Nanobody substitutions against elongation factor P hydroxylase

The site on this gammaproteobacterial elongation factor P hydroxylase mixes alanine, valine and methionine with glutamate and glutamine, across helices and an adjoining loop. A binder has to cover the nonpolar surface without burying polar groups unpartnered. Structures and binding changes here are all computed, with no measurement to confirm them.

Target sequence: MHAIVPPASSPCSQSSAASASSVCASMALPIELEQLISVFHAVFFEPFNTQLIAHGQEPLYSPATPSQPAKIIFSHDYFASALHEVAHWCVAGAERRKLEDYGYWYAPDGRSEDQQKEFERVEVRPQALEWIFSVAAGQPFRVSADNLAQGLGPSGAFKQAICDQAQVFCREGLPSRPAMFVEALEQAFGQSHTLNPAHYVIDAL

Starting nanobody: QVQLQESGGGLVQPGGSLRLSCAASGSVFSIIFMGWYRQPPGKQREWVATIISDSVKIYADSVKGRFAISRDNAKNTVYLQMNDLKPEDTAVYYCNAFRRSGNSWGQGTQVTVSS

Predicted starting complex, target first:
């Protein structure tokens, strides 16, 4: 049975409107992840013409076409994977959202020191947002380090930068898309006080 | 179960105003947030506005600046103030409640903008 649920007694419009929920024959997802996807669609499908799609072989962002919404595709069907891709989408500006994106910075045979430095630089804001979304959804957060390089996890400087950036968001506020999503996550998952800086301390990493 | 009852529709001239109301009853604690959709004659239902919180309100581009969504939590009621109405706003307007267990819909209220 597909996860798409048309409204009771309403016209067939929800299925024809390219519903915010997928109509594909999908495997069963954990209830919390189905709720996350539904919340994302309720907030962003109409204003941003964007869907959050499970069951990806690999992370992929596909921009909208005249016949299809933009798609944020996450892999492994983990809650954290979905939040990670949404966080990257939230950082992407309007011009970037017109481009396909594979959701990672890839260097075969590992990253040079300069490539690792650039990777960490571009990941600070998305992972700070991912942390904030995790708190808003009552979920754990871990710093992501794709180990395509030989042998190293995230640096202490990288963890500190993510922590500092989350603190900045608490002090100065969130950009529009993250702010909307945090409020929706809090309401859907029964959380509050997400922008309390006490959540975002280095010891929690 | 959540029941939604819309009211406030009617016939209005171009440039006029209407205020729609949607009263929720039943298991209202299950409502996460509410919104408005509309179905123009011969067309599919389209989104109009969503209220996530008193400070977070989202509108379709076609109604920005003319429509305002609001709520009264004590009455479990959401409102849609529609100003500067145009013939293309003619539609059946549906209230929607997004809930963890699925969406709830009202029966709709007709808005007709005609000279």
């Amino acid at each position: 049975m597909h996860a798409i649920v048309p409204p009771a007694s309403s016209p067939c419009s929800q299925s024809s409107a390219a519903s915010a929920s997928s109509v594909c024959a999908s495997m069963a997802l954990p209830i919390e992840l189905e709720q996350l996807i539904s919340v994302f669609h309720a907030v962003f499908f109409e204003p941003f013409n964007t869907q959050l799609i499970a069951h990806g072989q690999e992370p992929l962002y596909s921009p909208a076409t005249p016949s299809q919404p933009a798609k944020i595709i996450f892999s492994h069907d983990y809650f954290a994977s979905a939040l990670h891709e949404v966080a990257h989408w939230c950082v992407a500006g309007a011009e970037r959202r017109k481009l396909e994106d594979y959701g990672y910075w890839y260097a075969p045979d590992g990253r040079s020191e300069d490539q690792q430095k650039e990777f960490e630089r571009v990941e600070v804001r998305p992972q700070a947002l991912e942390w904030i979304f995790s708190v808003a959804a009552g979920q754990p957060f871990r710093v992501s380090a794709d180990n395509l390089a030989q042998g190293l996890g995230p640096s202490g400087a990288f963890k500190q930068a993510i922590c500092d950036q989350a603190q900045v968001f608490c002090r100065e506020g969130l950009p529009s898309r993250p702010a909307m999503f945090v409020e929706a996550l809090e309401q859907a998952f029964g959380q509050s006080h997400t922008l309390n800086p006490a959540h975002y301390v280095i010891d929690a990493l | 179960q959540v029941q939604l009852q819309e009211s406030g529709g009617g016939l209005v001239q171009p440039g006029g105003s209407l205020r729609l109301s949607c009263a929720a009853s039943g298991s209202v604690f299950s409502i996460i947030f509410m919104g408005w959709y509309r179905q123009p004659p011969g067309k599919q239902r389209e989104w109009v506005a969503t209220i996530i919180s008193d400070s977070v309100k989202i509108y379709a581009d076609s109604v920005k600046g003319r429509f305002a969504i609001s709520r009264d939590n004590a009455k479990n009621t959401v409102y849609l103030q529609m100003n500067d109405l145009k013939p293309e706003d003619t539609a059946v307007y549906y209230c929607n409640a997004f809930r963890r267990s699925g969406n709830s819909w009202g029966q709709g209220t007709q808005v007709t903008v005609s000279s």

Numbering is sequential along each chain, not by an antibody scheme. All substitutions are in the binder, and the starting design is the first running best.

1. Two changes are made to CDR2, I52L and V56P, and the predicted outcome is a large decline in binding. Binder I52 lies against target V43, E183 and A184, with a backbone hydrogen bond to Q187, while binder V56 covers target M180 and E183. The variant cannot be placed reliably. Proline may distort the loop, or leucine's different branching may fit poorly.

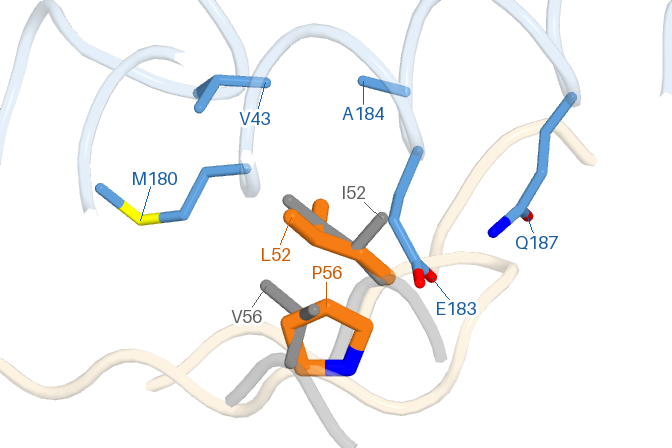
I52L and V56P overlaid on the earlier pose near target V43, M180 and E183, with old side chains gray, new ones orange and target residues blue. The close-ups each come from a single predicted structure, whose polar contacts are dashed; some don't hold up in repeat predictions, and the text doesn't count them.

2. Flag on I52S with V56P: possible large affinity loss in the prediction. Again no dependable binding mode emerges. Serine removes most of the hydrocarbon that meets target V43 and A184, but the shared proline could explain both results.

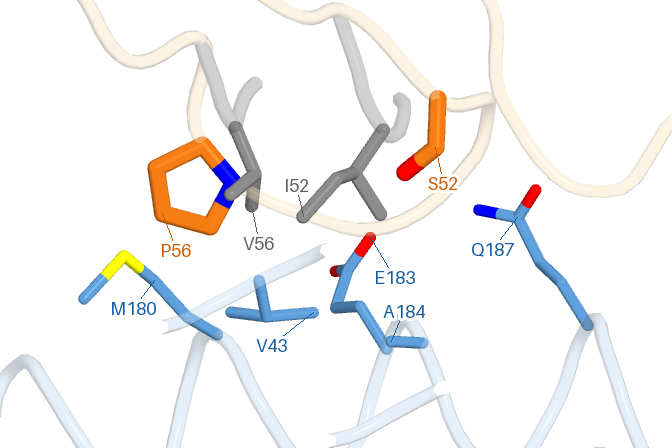
I52S and V56P overlaid on the earlier pose near target V43, M180 and A184.

3. The I58E, R100L variant's modelled affinity seems far higher than the running best's. In CDR3, R100 touches target Q35 and hydrogen-bonds to the A188 backbone; L100 gives up that bond and rests against both residues. In CDR2, E58 retains isoleucine's contacts with target P47 and M180. Leucine plausibly suits this edge because it is cheaper to shield from water than arginine, but the pose also shifts and neither substitution is isolated. Both carry forward.

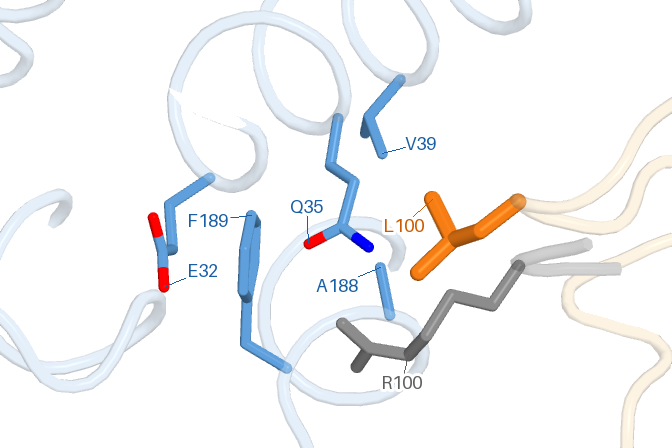
R100L beside target Q35, V39 and A188.

4. Following F33H and F98M, the binder is expected to bind much less tightly. F33 in CDR1 covers target A42, V43 and A184, and F98 in CDR3 covers target S38, V39 and A42. The variant's placement is uncertain. Polar histidine and flexible methionine may be poor covers for this largely nonpolar patch.

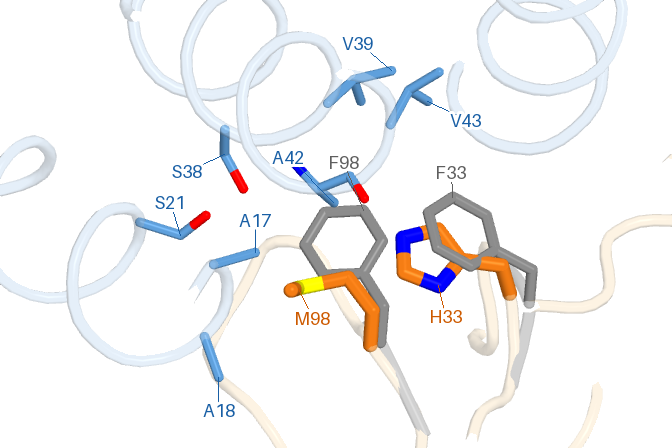
F33H and F98M overlaid on the earlier pose near target V39, A42 and V43.

5. For this binder, I32A with F98I is predicted to hinder binding severely. I32 in CDR1 touches target A188, and F98 spans target S38, V39 and A42. No trustworthy complex results. Both replacements stay nonpolar but shrink, suggesting that lost bulk or shape matters.

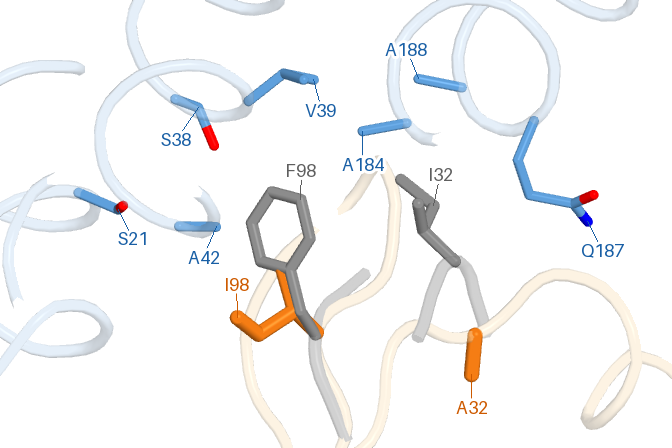
F98I and I32A overlaid on the earlier pose near target V39, A42 and A188.

6. Predicted affinity (I52L, L100R): a steep decline from the running best. I52 contacts target V43 and E183, L100 contacts target Q35 and A188, and the variant has no reliable position. Restoring arginine may undo the earlier gain, although I52L is an equally live suspect.

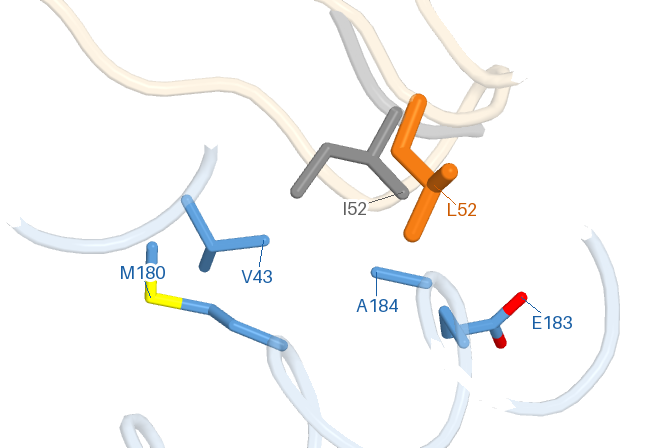
I52L overlaid on the earlier pose near target V43, M180, E183 and A184.

7. The binder receives F33V and N103H, and the computed outcome is an improvement. V33 only grazes target A42 and V43, where phenylalanine sat against them and A184. Elsewhere in CDR1, the backbones of F29 and I31 gain hydrogen bonds to target Q187, and I32 reaches target A184. The smaller side chain may let the loop settle closer. Binder position 103 in CDR3 has no lasting contact either way, so contacts cannot establish its role. Both substitutions are kept.

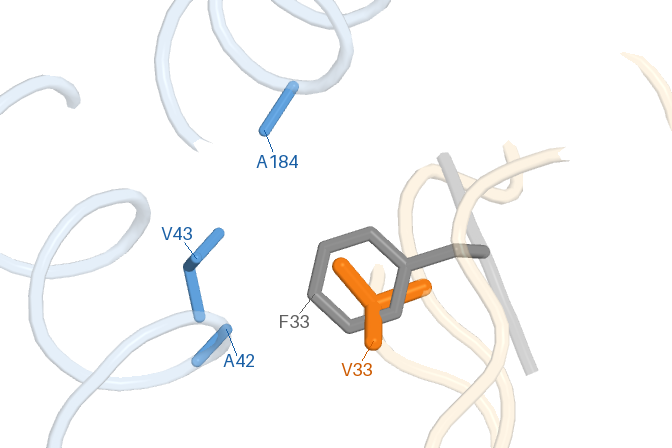
F33V beside target A42, V43 and A184.

8. Flag on S53T with F98S: a possible large drop in predicted affinity. S53 in CDR2 only brushes target E183, whereas F98 lies across target S38, V39 and A42. The variant's pose is unreliable. Trading the ring for a small polar group is the likelier cause, though threonine is not cleared.

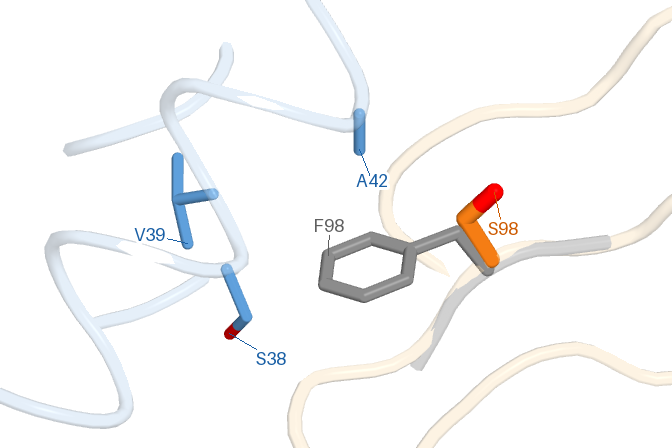
F98S overlaid on the earlier pose near target S38, V39 and A42.

9. The I52V, V56K variant appears to have lower modelled affinity than the running best. I52 contacts target V43, M180, E183 and A184, and V56 contacts target M180 and E183. The variant binds in a different pose, with V52 against target S176 and K56 against target L174. Shorter valine may fail to hold the original position, and lysine finds no salt bridge to target E183.

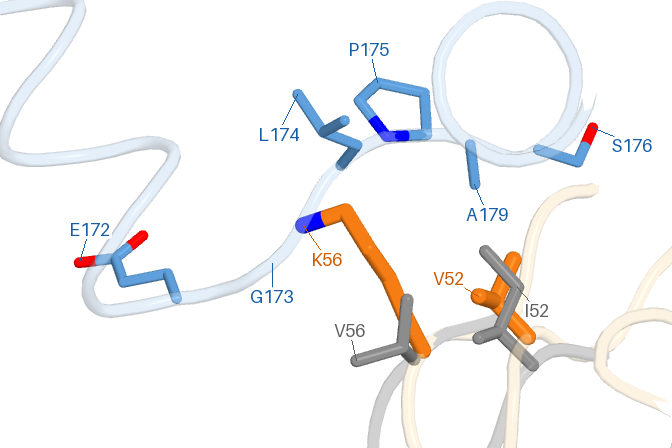
I52V and V56K, with the old binder overlaid on the new pose near target L174, P175 and S176.

10. With S30Q and F98L, the binder is expected to hold the target far less tightly. S30 in CDR1 makes only glancing contact with target Q187, and the variant cannot be positioned with confidence. Leucine preserves the nonpolar character of binder position 98, but perhaps not the broad face that covers target S38, V39 and A42.

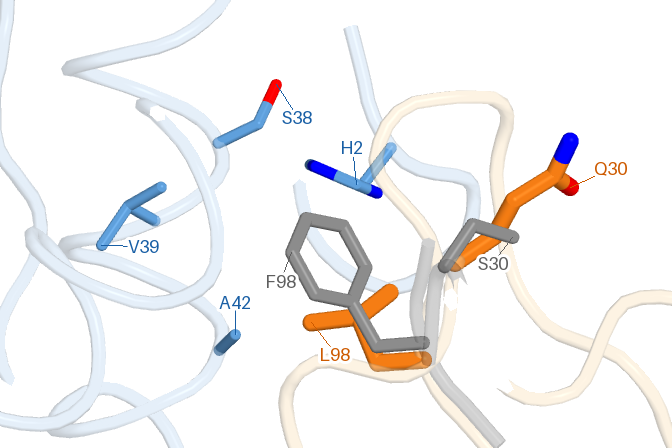
F98L and S30Q with target S38, V39 and A42.

11. Together, I31H and F98K greatly hinder predicted binding. I31 bonds to target Q187 through its backbone, which histidine could in principle also do. Lysine would bring a charge to the uncharged target patch under F98, a more obvious liability. The new contacts are too uncertain to test this reading.

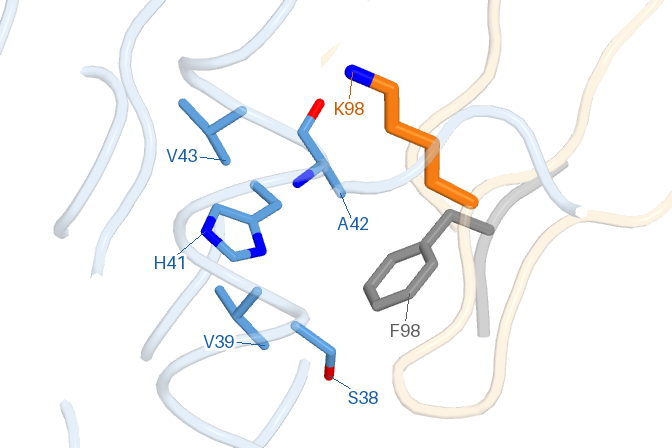
F98K overlaid on the earlier pose near target S38, V39 and A42.

12. Predicted affinity (E58Y, F98L): far below the running best. E58 rests against target P47 and M180, and the variant yields no credible placement. F98L now accompanies a large loss with different partners, which points toward the missing ring over target V39 and A42.

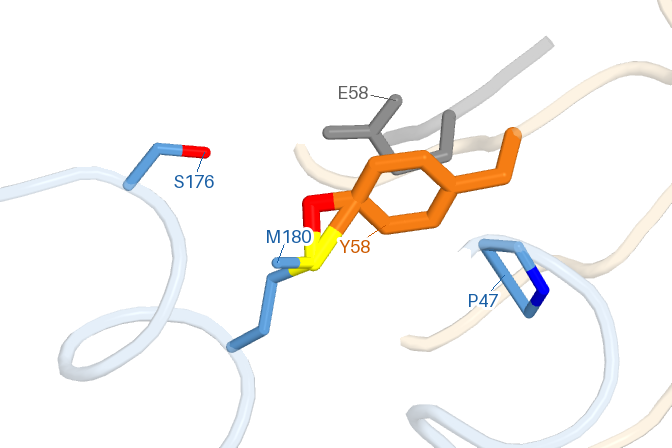
E58Y beside target P47, S176 and M180.

13. The changes V56N and R99T are made, and the predicted result is better binding. V56 lies against target M180 and E183; N56 keeps M180, adds A179 and hydrogen-bonds to E183. Binder S53 also gains a hydrogen bond to that glutamate. Supplying donors to the carboxylate is a plausible explanation. Binder position 99 in CDR3 makes no steady contact before or after, but an indirect effect remains possible. Both carry forward.

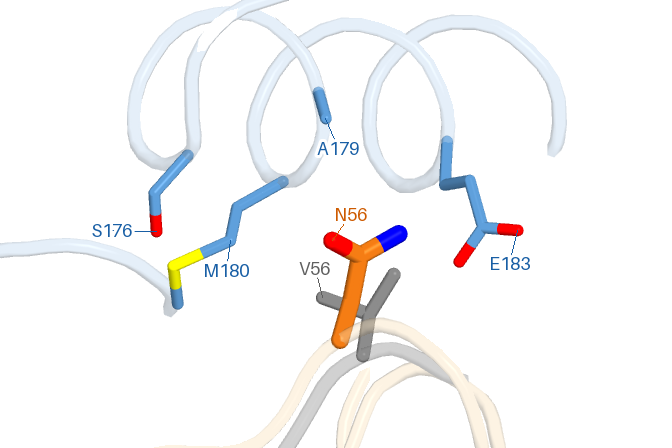
V56N beside target A179, M180 and E183.

14. Flag on F29W with E58Y: probably little change in predicted affinity. W29 preserves the backbone bond to target Q187. Y58 keeps target P47 and M180, reaches F48 and hydrogen-bonds to S176, yet the added contacts bring no evident benefit. Tyrosine's apparent tolerance here further implicates F98L in variant 12. The running best is unchanged.

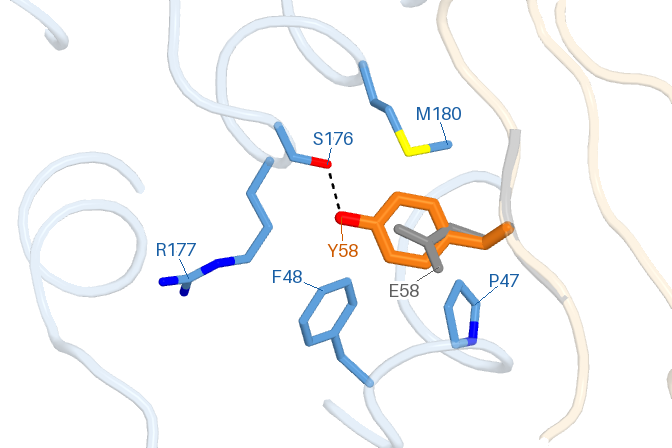
E58Y beside target P47, F48, S176 and M180.

15. The I52L, S53F variant's computed affinity seems lower than the running best's. L52 keeps target M180 and E183 but loses V43. F53 lacks serine's hydroxyl and bonds to target E183 through its backbone instead. Binder D54 also gains a backbone bond and contact with E183, but this brings two negative charges close. Repulsion and lost nonpolar contact may both contribute.

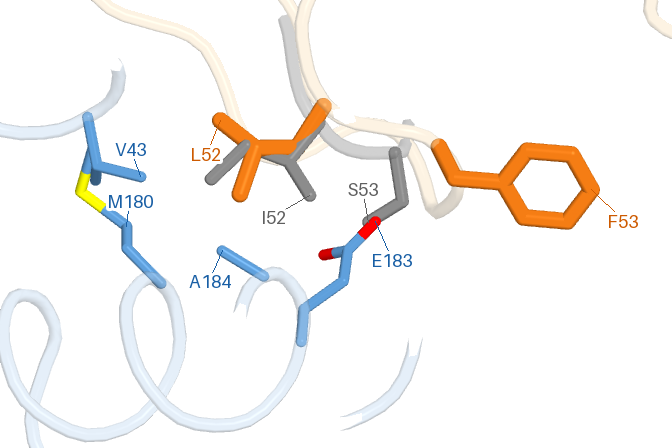
I52L and S53F beside target V43, M180 and E183.

The best design overall is variant 13, combining F33V, V56N, I58E, R99T, R100L and N103H. Its interface is modelled with confidence, and it is predicted to bind far better than the start.

Final sequence: QVQLQESGGGLVQPGGSLRLSCAASGSVFSIIVMGWYRQPPGKQREWVATIISDSNKEYADSVKGRFAISRDNAKNTVYLQMNDLKPEDTAVYYCNAFTLSGHSWGQGTQVTVSS

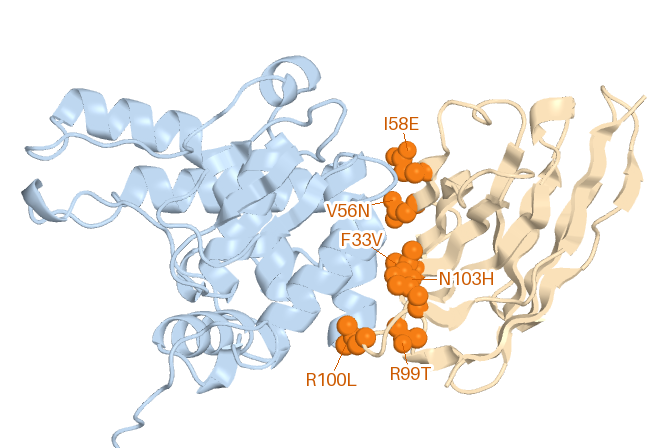
The final complex, with the target pale blue, the binder pale orange and side chains that differ from the start as orange spheres.

The predictions favor a nonpolar center with hydrogen bonds around it, though paired substitutions leave individual credit uncertain. Keep binder F98 over target S38, V39 and A42, and binder I52 against target V43, M180 and E183; every variant replacing either fares worse in the models. Leucine appears to suit binder position 100, beside target Q35 and A188. Binder framework residues Y37 and W47 meet target E46, with W47 also covering P47.

Small neutral donors at binder positions 53 and 56 appear to suit target E183. Valine at binder position 33 accompanies a CDR1 that bonds to target Q187 through its backbone and sets I32 against target A184 and A188. Binder position 58 seems permissive, contacting target P47 and M180 as isoleucine, glutamate or tyrosine. The predictions argue against proline or lysine at binder position 56, losing the ring at 98, and bringing an acidic side chain close to target E183.